Target, a RelE/ParE family toxin of a type II toxin-antitoxin system: MSYKVEYTSKARKDLKKLPLDITQGIILSINSIKIDPYSYVKKIKGTKNHPLYTHRVGEHRVILDIEDDRLLIIST

Starting binder, a nanobody (VHH): EVQLVESGGGLVQAGGSLRLFCAASGFTVSNSFTAWLRQAPGKRREWVALITHSGGTDYAKSVKDRFTISRDNAKNTVSLQMNSLKPEDTAIYFCAKINVGPAGRILSWGQGTQVTVSS

The site comprised a helical stretch of the target from L20 to K34, loop residues I35 and Y40, and a strand-and-loop segment from H55 to H60. Both chains are numbered sequentially, without an antibody numbering scheme. Nothing was measured experimentally; all structures and binding effects were computational predictions. The starting nanobody, which could not be placed reliably on the target, served as the first lead.

Round 1 tested H53W in CDR2, which was predicted to make the binder inferior to the current lead. Neither the histidine nor the bulkier tryptophan version had a dependable pose, so contacts could not explain the difference.

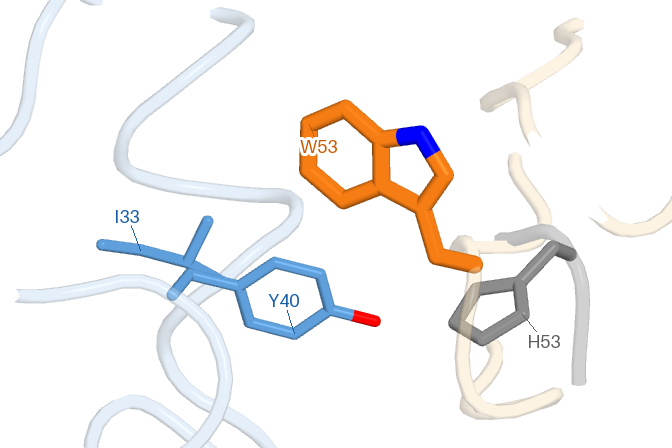
H53W near target I33 and Y40, with the old side chain gray, the new one orange and target residues blue. These views use one predicted model apiece and draw its polar contacts as dashes; the text follows the consensus of the predictions, so the two can differ.

In round 2, P102Y in CDR3 strengthened the modelled interaction and was carried forward. The binder now adopted a defined pose, with a backbone-to-backbone hydrogen bond between Y102 and target G58. Proline restricts the backbone and lacks an amide hydrogen, so its removal may have mattered more than the tyrosine ring.

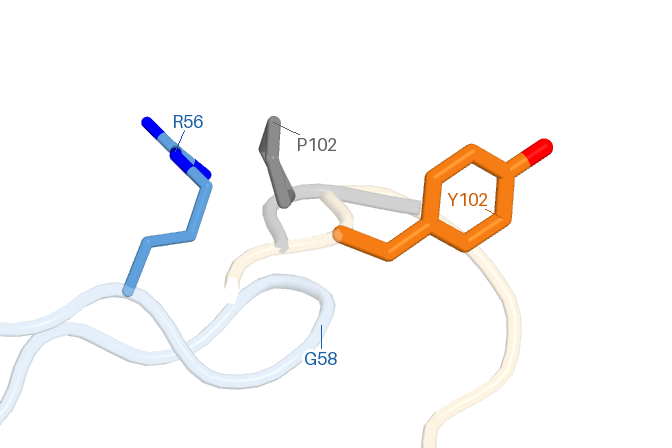
P102Y with target R56 and G58.

Carrying L107E in CDR3, the round 3 binder was severely impaired in predicted binding relative to the current lead. L107 had rested against G25 and L28 of the target helix, whereas the variant had no reliable placement. A charged carboxylate was probably costly to bury on this nonpolar patch.

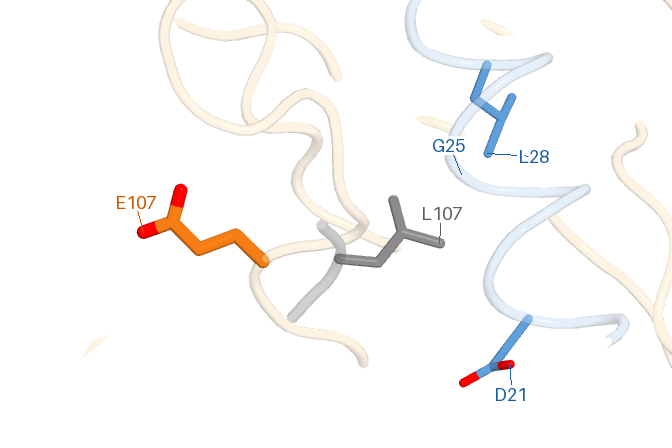
L107E with target D21, G25 and L28.

Under L50V in CDR2, tested in round 4, predicted affinity dropped sharply. Leucine had contacted target L28, N31 and S32, and with valine the pose became uncertain. Although also hydrophobic, valine may have been too short or wrongly shaped to meet the helix.

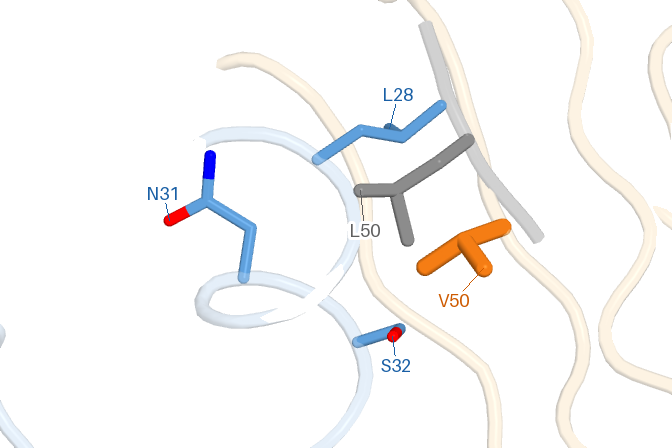
L50V with target L28, N31 and S32.

With I106M in CDR3, the round 5 design ranked below the current lead in predicted binding. I106 had lain against target I22, G25 and V57, spanning helix and strand. The variant could not be positioned with confidence, suggesting that flexible methionine filled this space less well than compact, branched isoleucine.

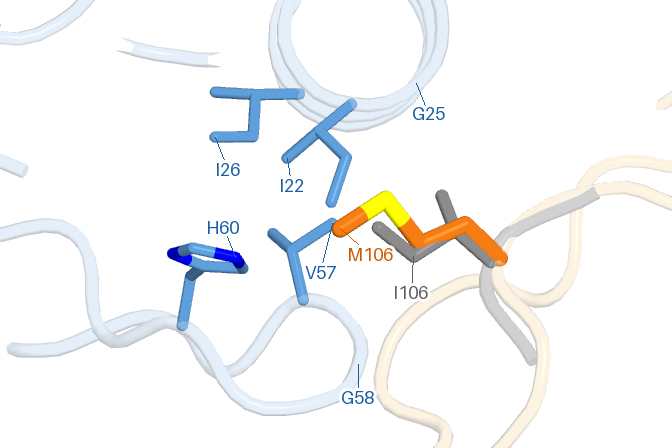
I106M with target I22, G25, I26, V57, G58 and H60.

Round 6 combined V100I and I106L in CDR3, and the calculations suggested poorer binding. Position 100 kept its contact with target Y40 and added I33, while position 106 kept target I22, G25 and V57 and added I26. These extra contacts did not explain the decline, and neither change could be blamed individually.

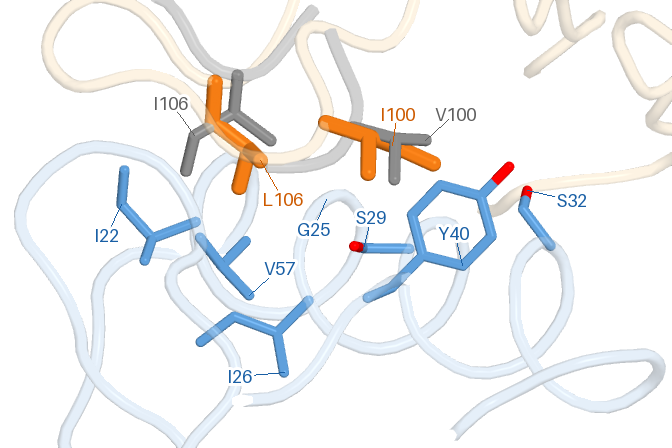
V100I and I106L with target I22, G25, I26, S29, S32, Y40 and V57.

In round 7, L50I in CDR2 and G104L in CDR3 were predicted to make the binder far inferior to the current lead. L50 had packed against the target helix and G104 had grazed target G58, but the variant lacked a trustworthy pose. Altered branching at 50, new bulk at 104, or both could have been responsible.

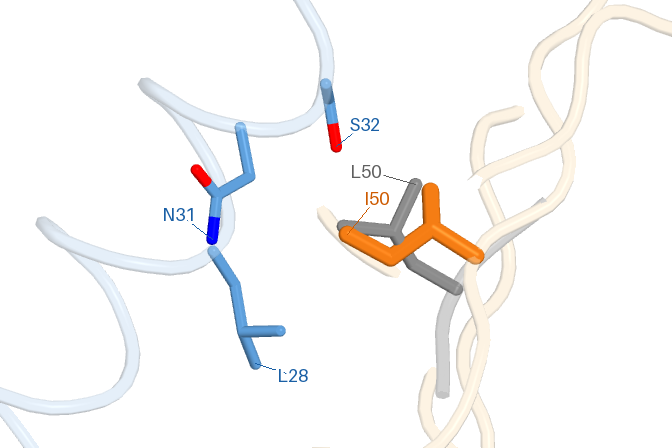
L50I with target L28, N31 and S32.

In the L50D variant of round 8, the modelled interaction was greatly weakened. Leucine's packing against target L28, N31 and S32 gave way to an unresolved pose. Short, charged aspartate seemed ill suited to covering this surface, and the valine result suggested that leucine's shape mattered along with its hydrophobicity.

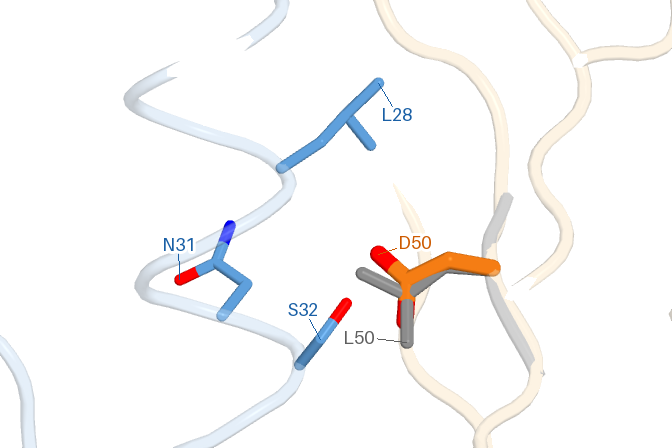
L50D, laid onto the earlier design's pose, with target L28, N31 and S32.

Carrying G56N in CDR2 and V100I in CDR3, the round 9 binder improved in predicted binding and became the current lead. N56 lightly touched target I35, where glycine had made no consistent contact, and position 100 shifted from target Y40 to S29 and H55. Nearby, binder I98 gained packing against target S29, while binder N99 and G101 formed backbone hydrogen bonds with target G58 and R56, respectively. CDR3 appeared better seated along the target strand, although neither change was tested alone.

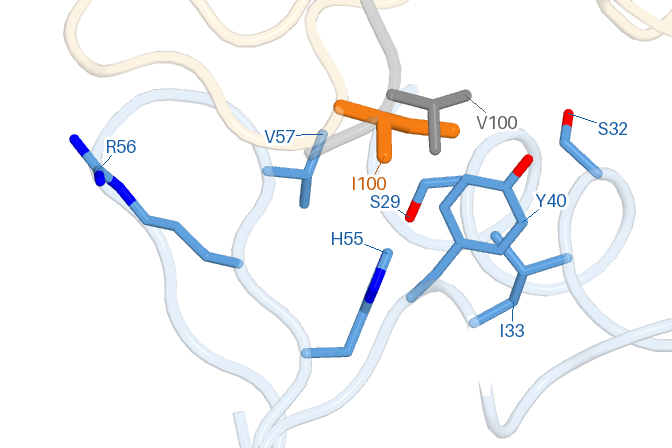
V100I with target S29, S32, I33, Y40, H55, R56 and V57.

Under H53N in round 10, predicted affinity rose, and the change was kept. Both histidine and asparagine at this CDR2 position hydrogen-bonded to target Y40, so the contacts left the gain unexplained. Together with the tryptophan result, it suggested a preference for a compact polar side chain.

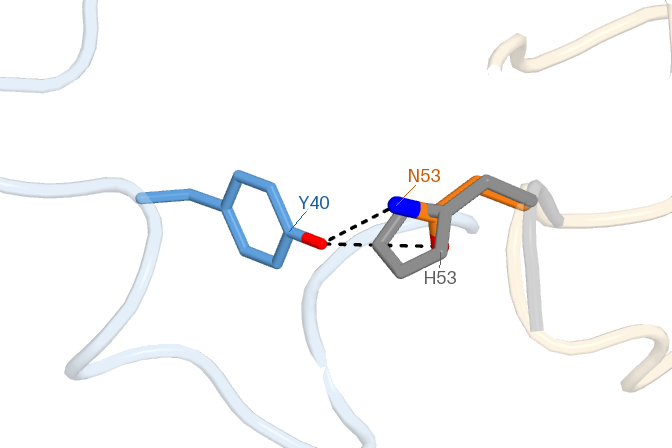
H53N with target Y40.

With D58L in CDR2, the round 11 design was expected to bind less well than the current lead. A salt bridge to target K34 was exchanged for packing against target N31, and binder L107 lost contact with target L28. The new packing apparently did not compensate for these losses.

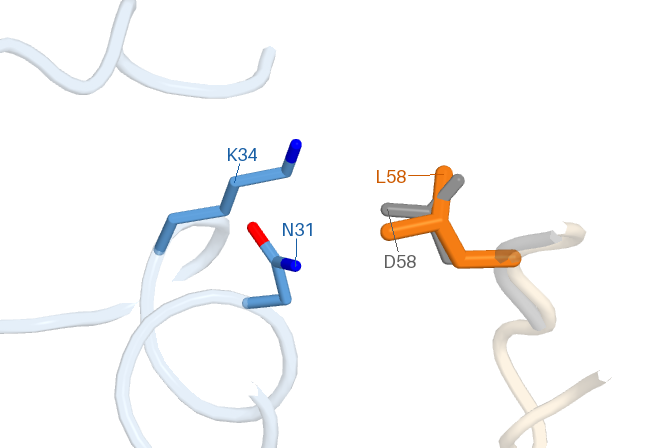
D58L with target N31 and K34.

Modelling F33W in CDR1 with Y102K in CDR3 in round 12 suggested much poorer binding. F33 had packed against target S32 and Y40, and the Y102 backbone had bonded to target G58. No credible pose remained. The larger indole might have crowded the interface, but an effect of the lysine could not be excluded.

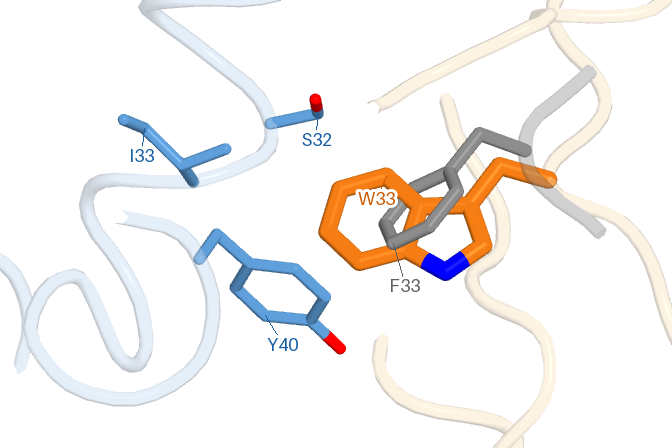
F33W with target S32, I33 and Y40.

In round 13, D58E in CDR2 and Y102T in CDR3 were predicted to make the binder superior to the current lead, and both were retained. E58 preserved the salt bridge to target K34 and also packed against that residue, plausibly through its extra methylene. T102 maintained the backbone bond to target G58 without an aromatic ring. The two contributions were not separated.

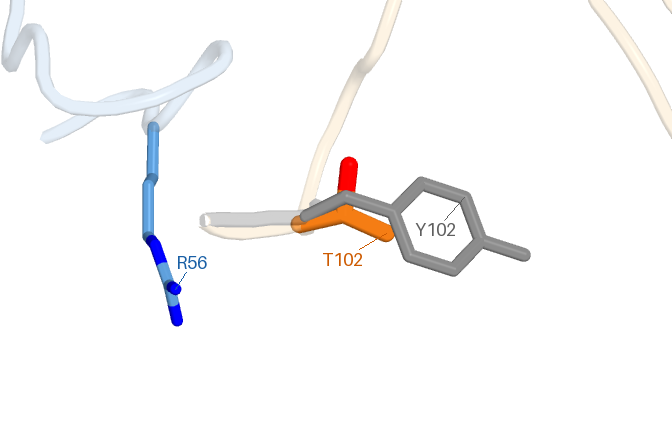
Y102T with target R56.

In the F33N variant of round 14, the computed interaction was much weaker. Asparagine in CDR1 still touched target S32 but no longer reached target Y40. Binder N53, N99 and I100 also lost their respective contacts with target Y40, G58 and H55. The phenyl ring therefore seemed to support the seating of both other CDRs.

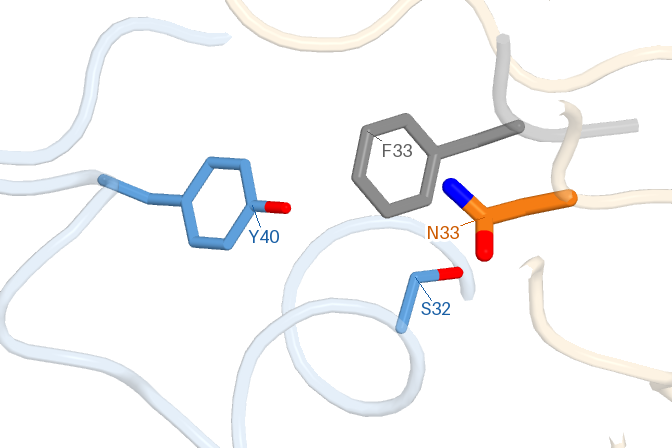
F33N with target S32 and Y40.

Carrying N56V in CDR2 and I106S in CDR3, the round 15 binder was strongly impaired in predicted binding. Position 56 only brushed target I35 before and after. In the current lead, I106 contacted target I22, G25, I26, V57 and H60; serine kept only G25 and hydrogen-bonded to the backbone of target D21. Binder W47 also lost its bond to target Q24, and binder L50 its contact with target L28. Lost hydrophobic packing at 106 was the likelier cause, though it was not isolated.

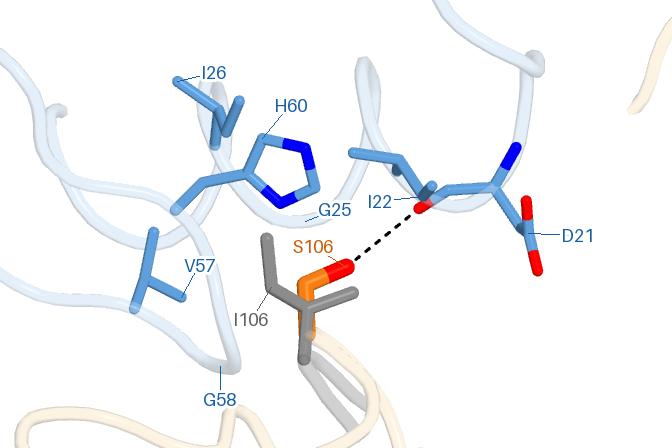
I106S with target D21, I22, G25, I26, V57, G58 and H60.

Under N99R and G101N, both in CDR3, predicted affinity fell in round 16. The backbone bonds from these positions to target G58 and R56 disappeared, and R99 found no stable partner. N101 instead packed against target Y40 and hydrogen-bonded to its backbone and to target H55. Binder I100 moved from target H55 to Y40, and binder G104 gained a backbone bond to target E59, while binder N53 and I98 lost contact with target Y40 and S29, respectively. The rearranged contacts seemed a poor substitute for the earlier backbone pairing.

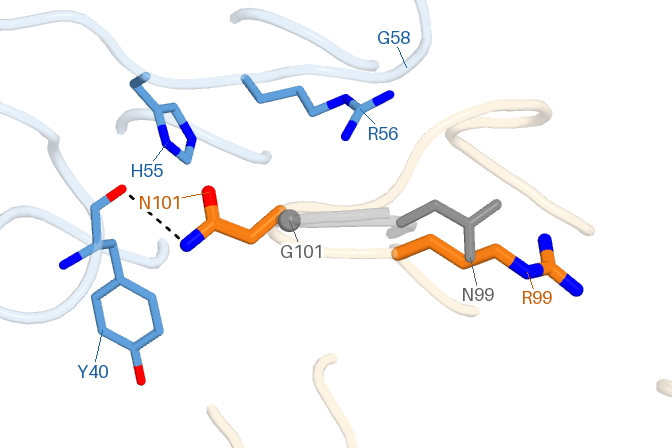
N99R and G101N with target Y40, H55, R56 and G58.

With T102S in CDR3, the round 17 design ranked alongside the current lead in predicted binding, and threonine stayed. Both residues made the same backbone bond to target G58, as tyrosine had, consistent with a position that contributed mainly through its main chain.

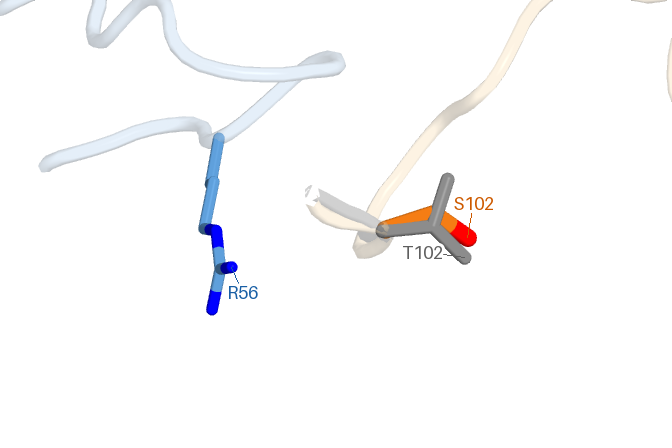
T102S with target R56.

Evaluating G104N in CDR3 in round 18 suggested far poorer binding. In the current lead, glycine formed a backbone-to-backbone hydrogen bond with target E59. Asparagine merely skimmed target G58 and E59, and binder I106 lost contact with target H60. A side chain here probably hindered the loop's close approach, which would also fit the G104L variant of round 7.

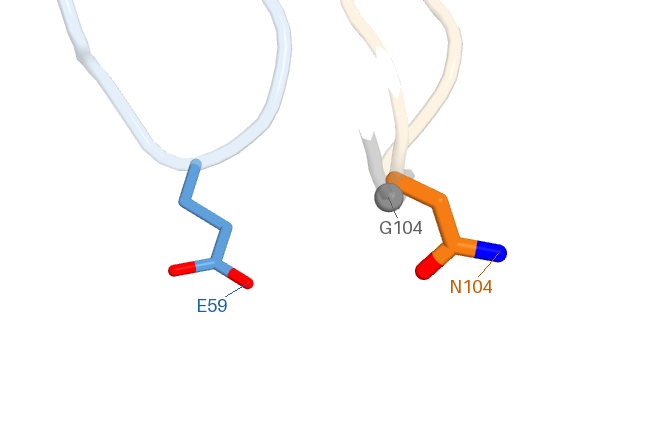
G104N with target E59.

In round 19, L107P in CDR3 was predicted to leave the binder far inferior to the current lead. Leucine had covered target G25 and L28, and the variant could not be placed reliably. As with glutamate, loss of that nonpolar packing was a likely cause, and proline may also have distorted the backbone.

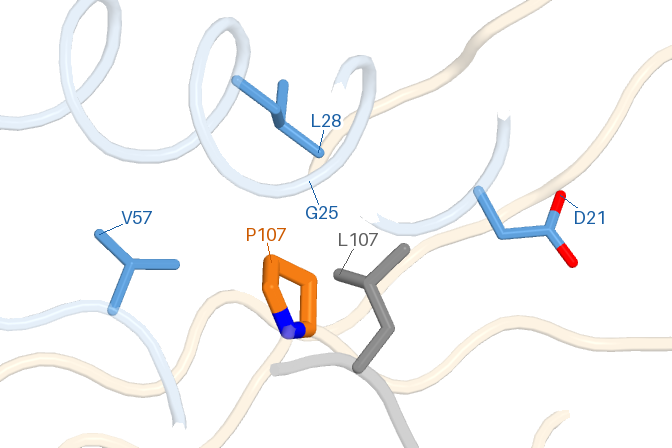
L107P with target D21, G25, L28 and V57.

The best design overall carried H53N, G56N, D58E, V100I and P102T. It ranked far above the start in predicted binding and had a confidently modelled interface.

Final sequence: EVQLVESGGGLVQAGGSLRLFCAASGFTVSNSFTAWLRQAPGKRREWVALITNSGNTEYAKSVKDRFTISRDNAKNTVSLQMNSLKPEDTAIYFCAKINIGTAGRILSWGQGTQVTVSS

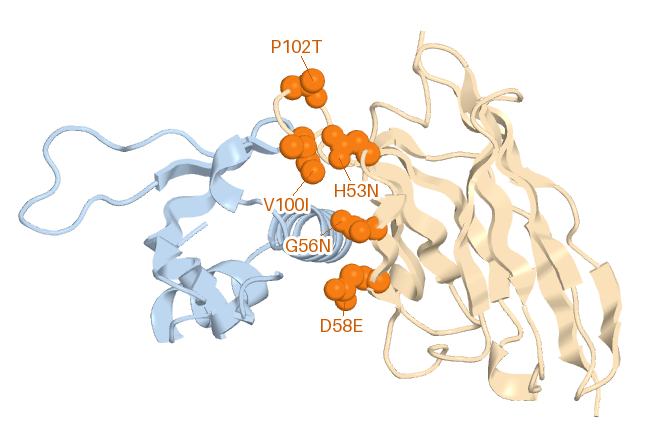
The final complex, with the target pale blue, the binder pale orange and side chains differing from the start as orange spheres.

Overall, the predictions favored a binder that covered the target helix with closely fitted hydrophobic side chains. These were leucines at 50 and 107 around target L28, isoleucine at 106 between target I22 and V57, and phenylalanine at 33 against target S32 and Y40. Binder A35, L37, W47 and I98 also surrounded target L28, although they were never varied.

Along the target segment from R56 to E59, the predictions favored backbone pairing through binder N99, G101, T102 and G104, with I100 packed against target S29 and H55. Glycine was preferred at 104, whereas 102 accepted threonine or serine about equally. The favored polar partners were a compact hydrogen-bonding residue at 53 for target Y40 and an acidic residue at 58 for target K34. The models argued against proline at 102 or 107, bulk at 53 or 104, and charged or small polar residues at the hydrophobic positions, where even conservative changes such as L50V and I106M reduced predicted binding.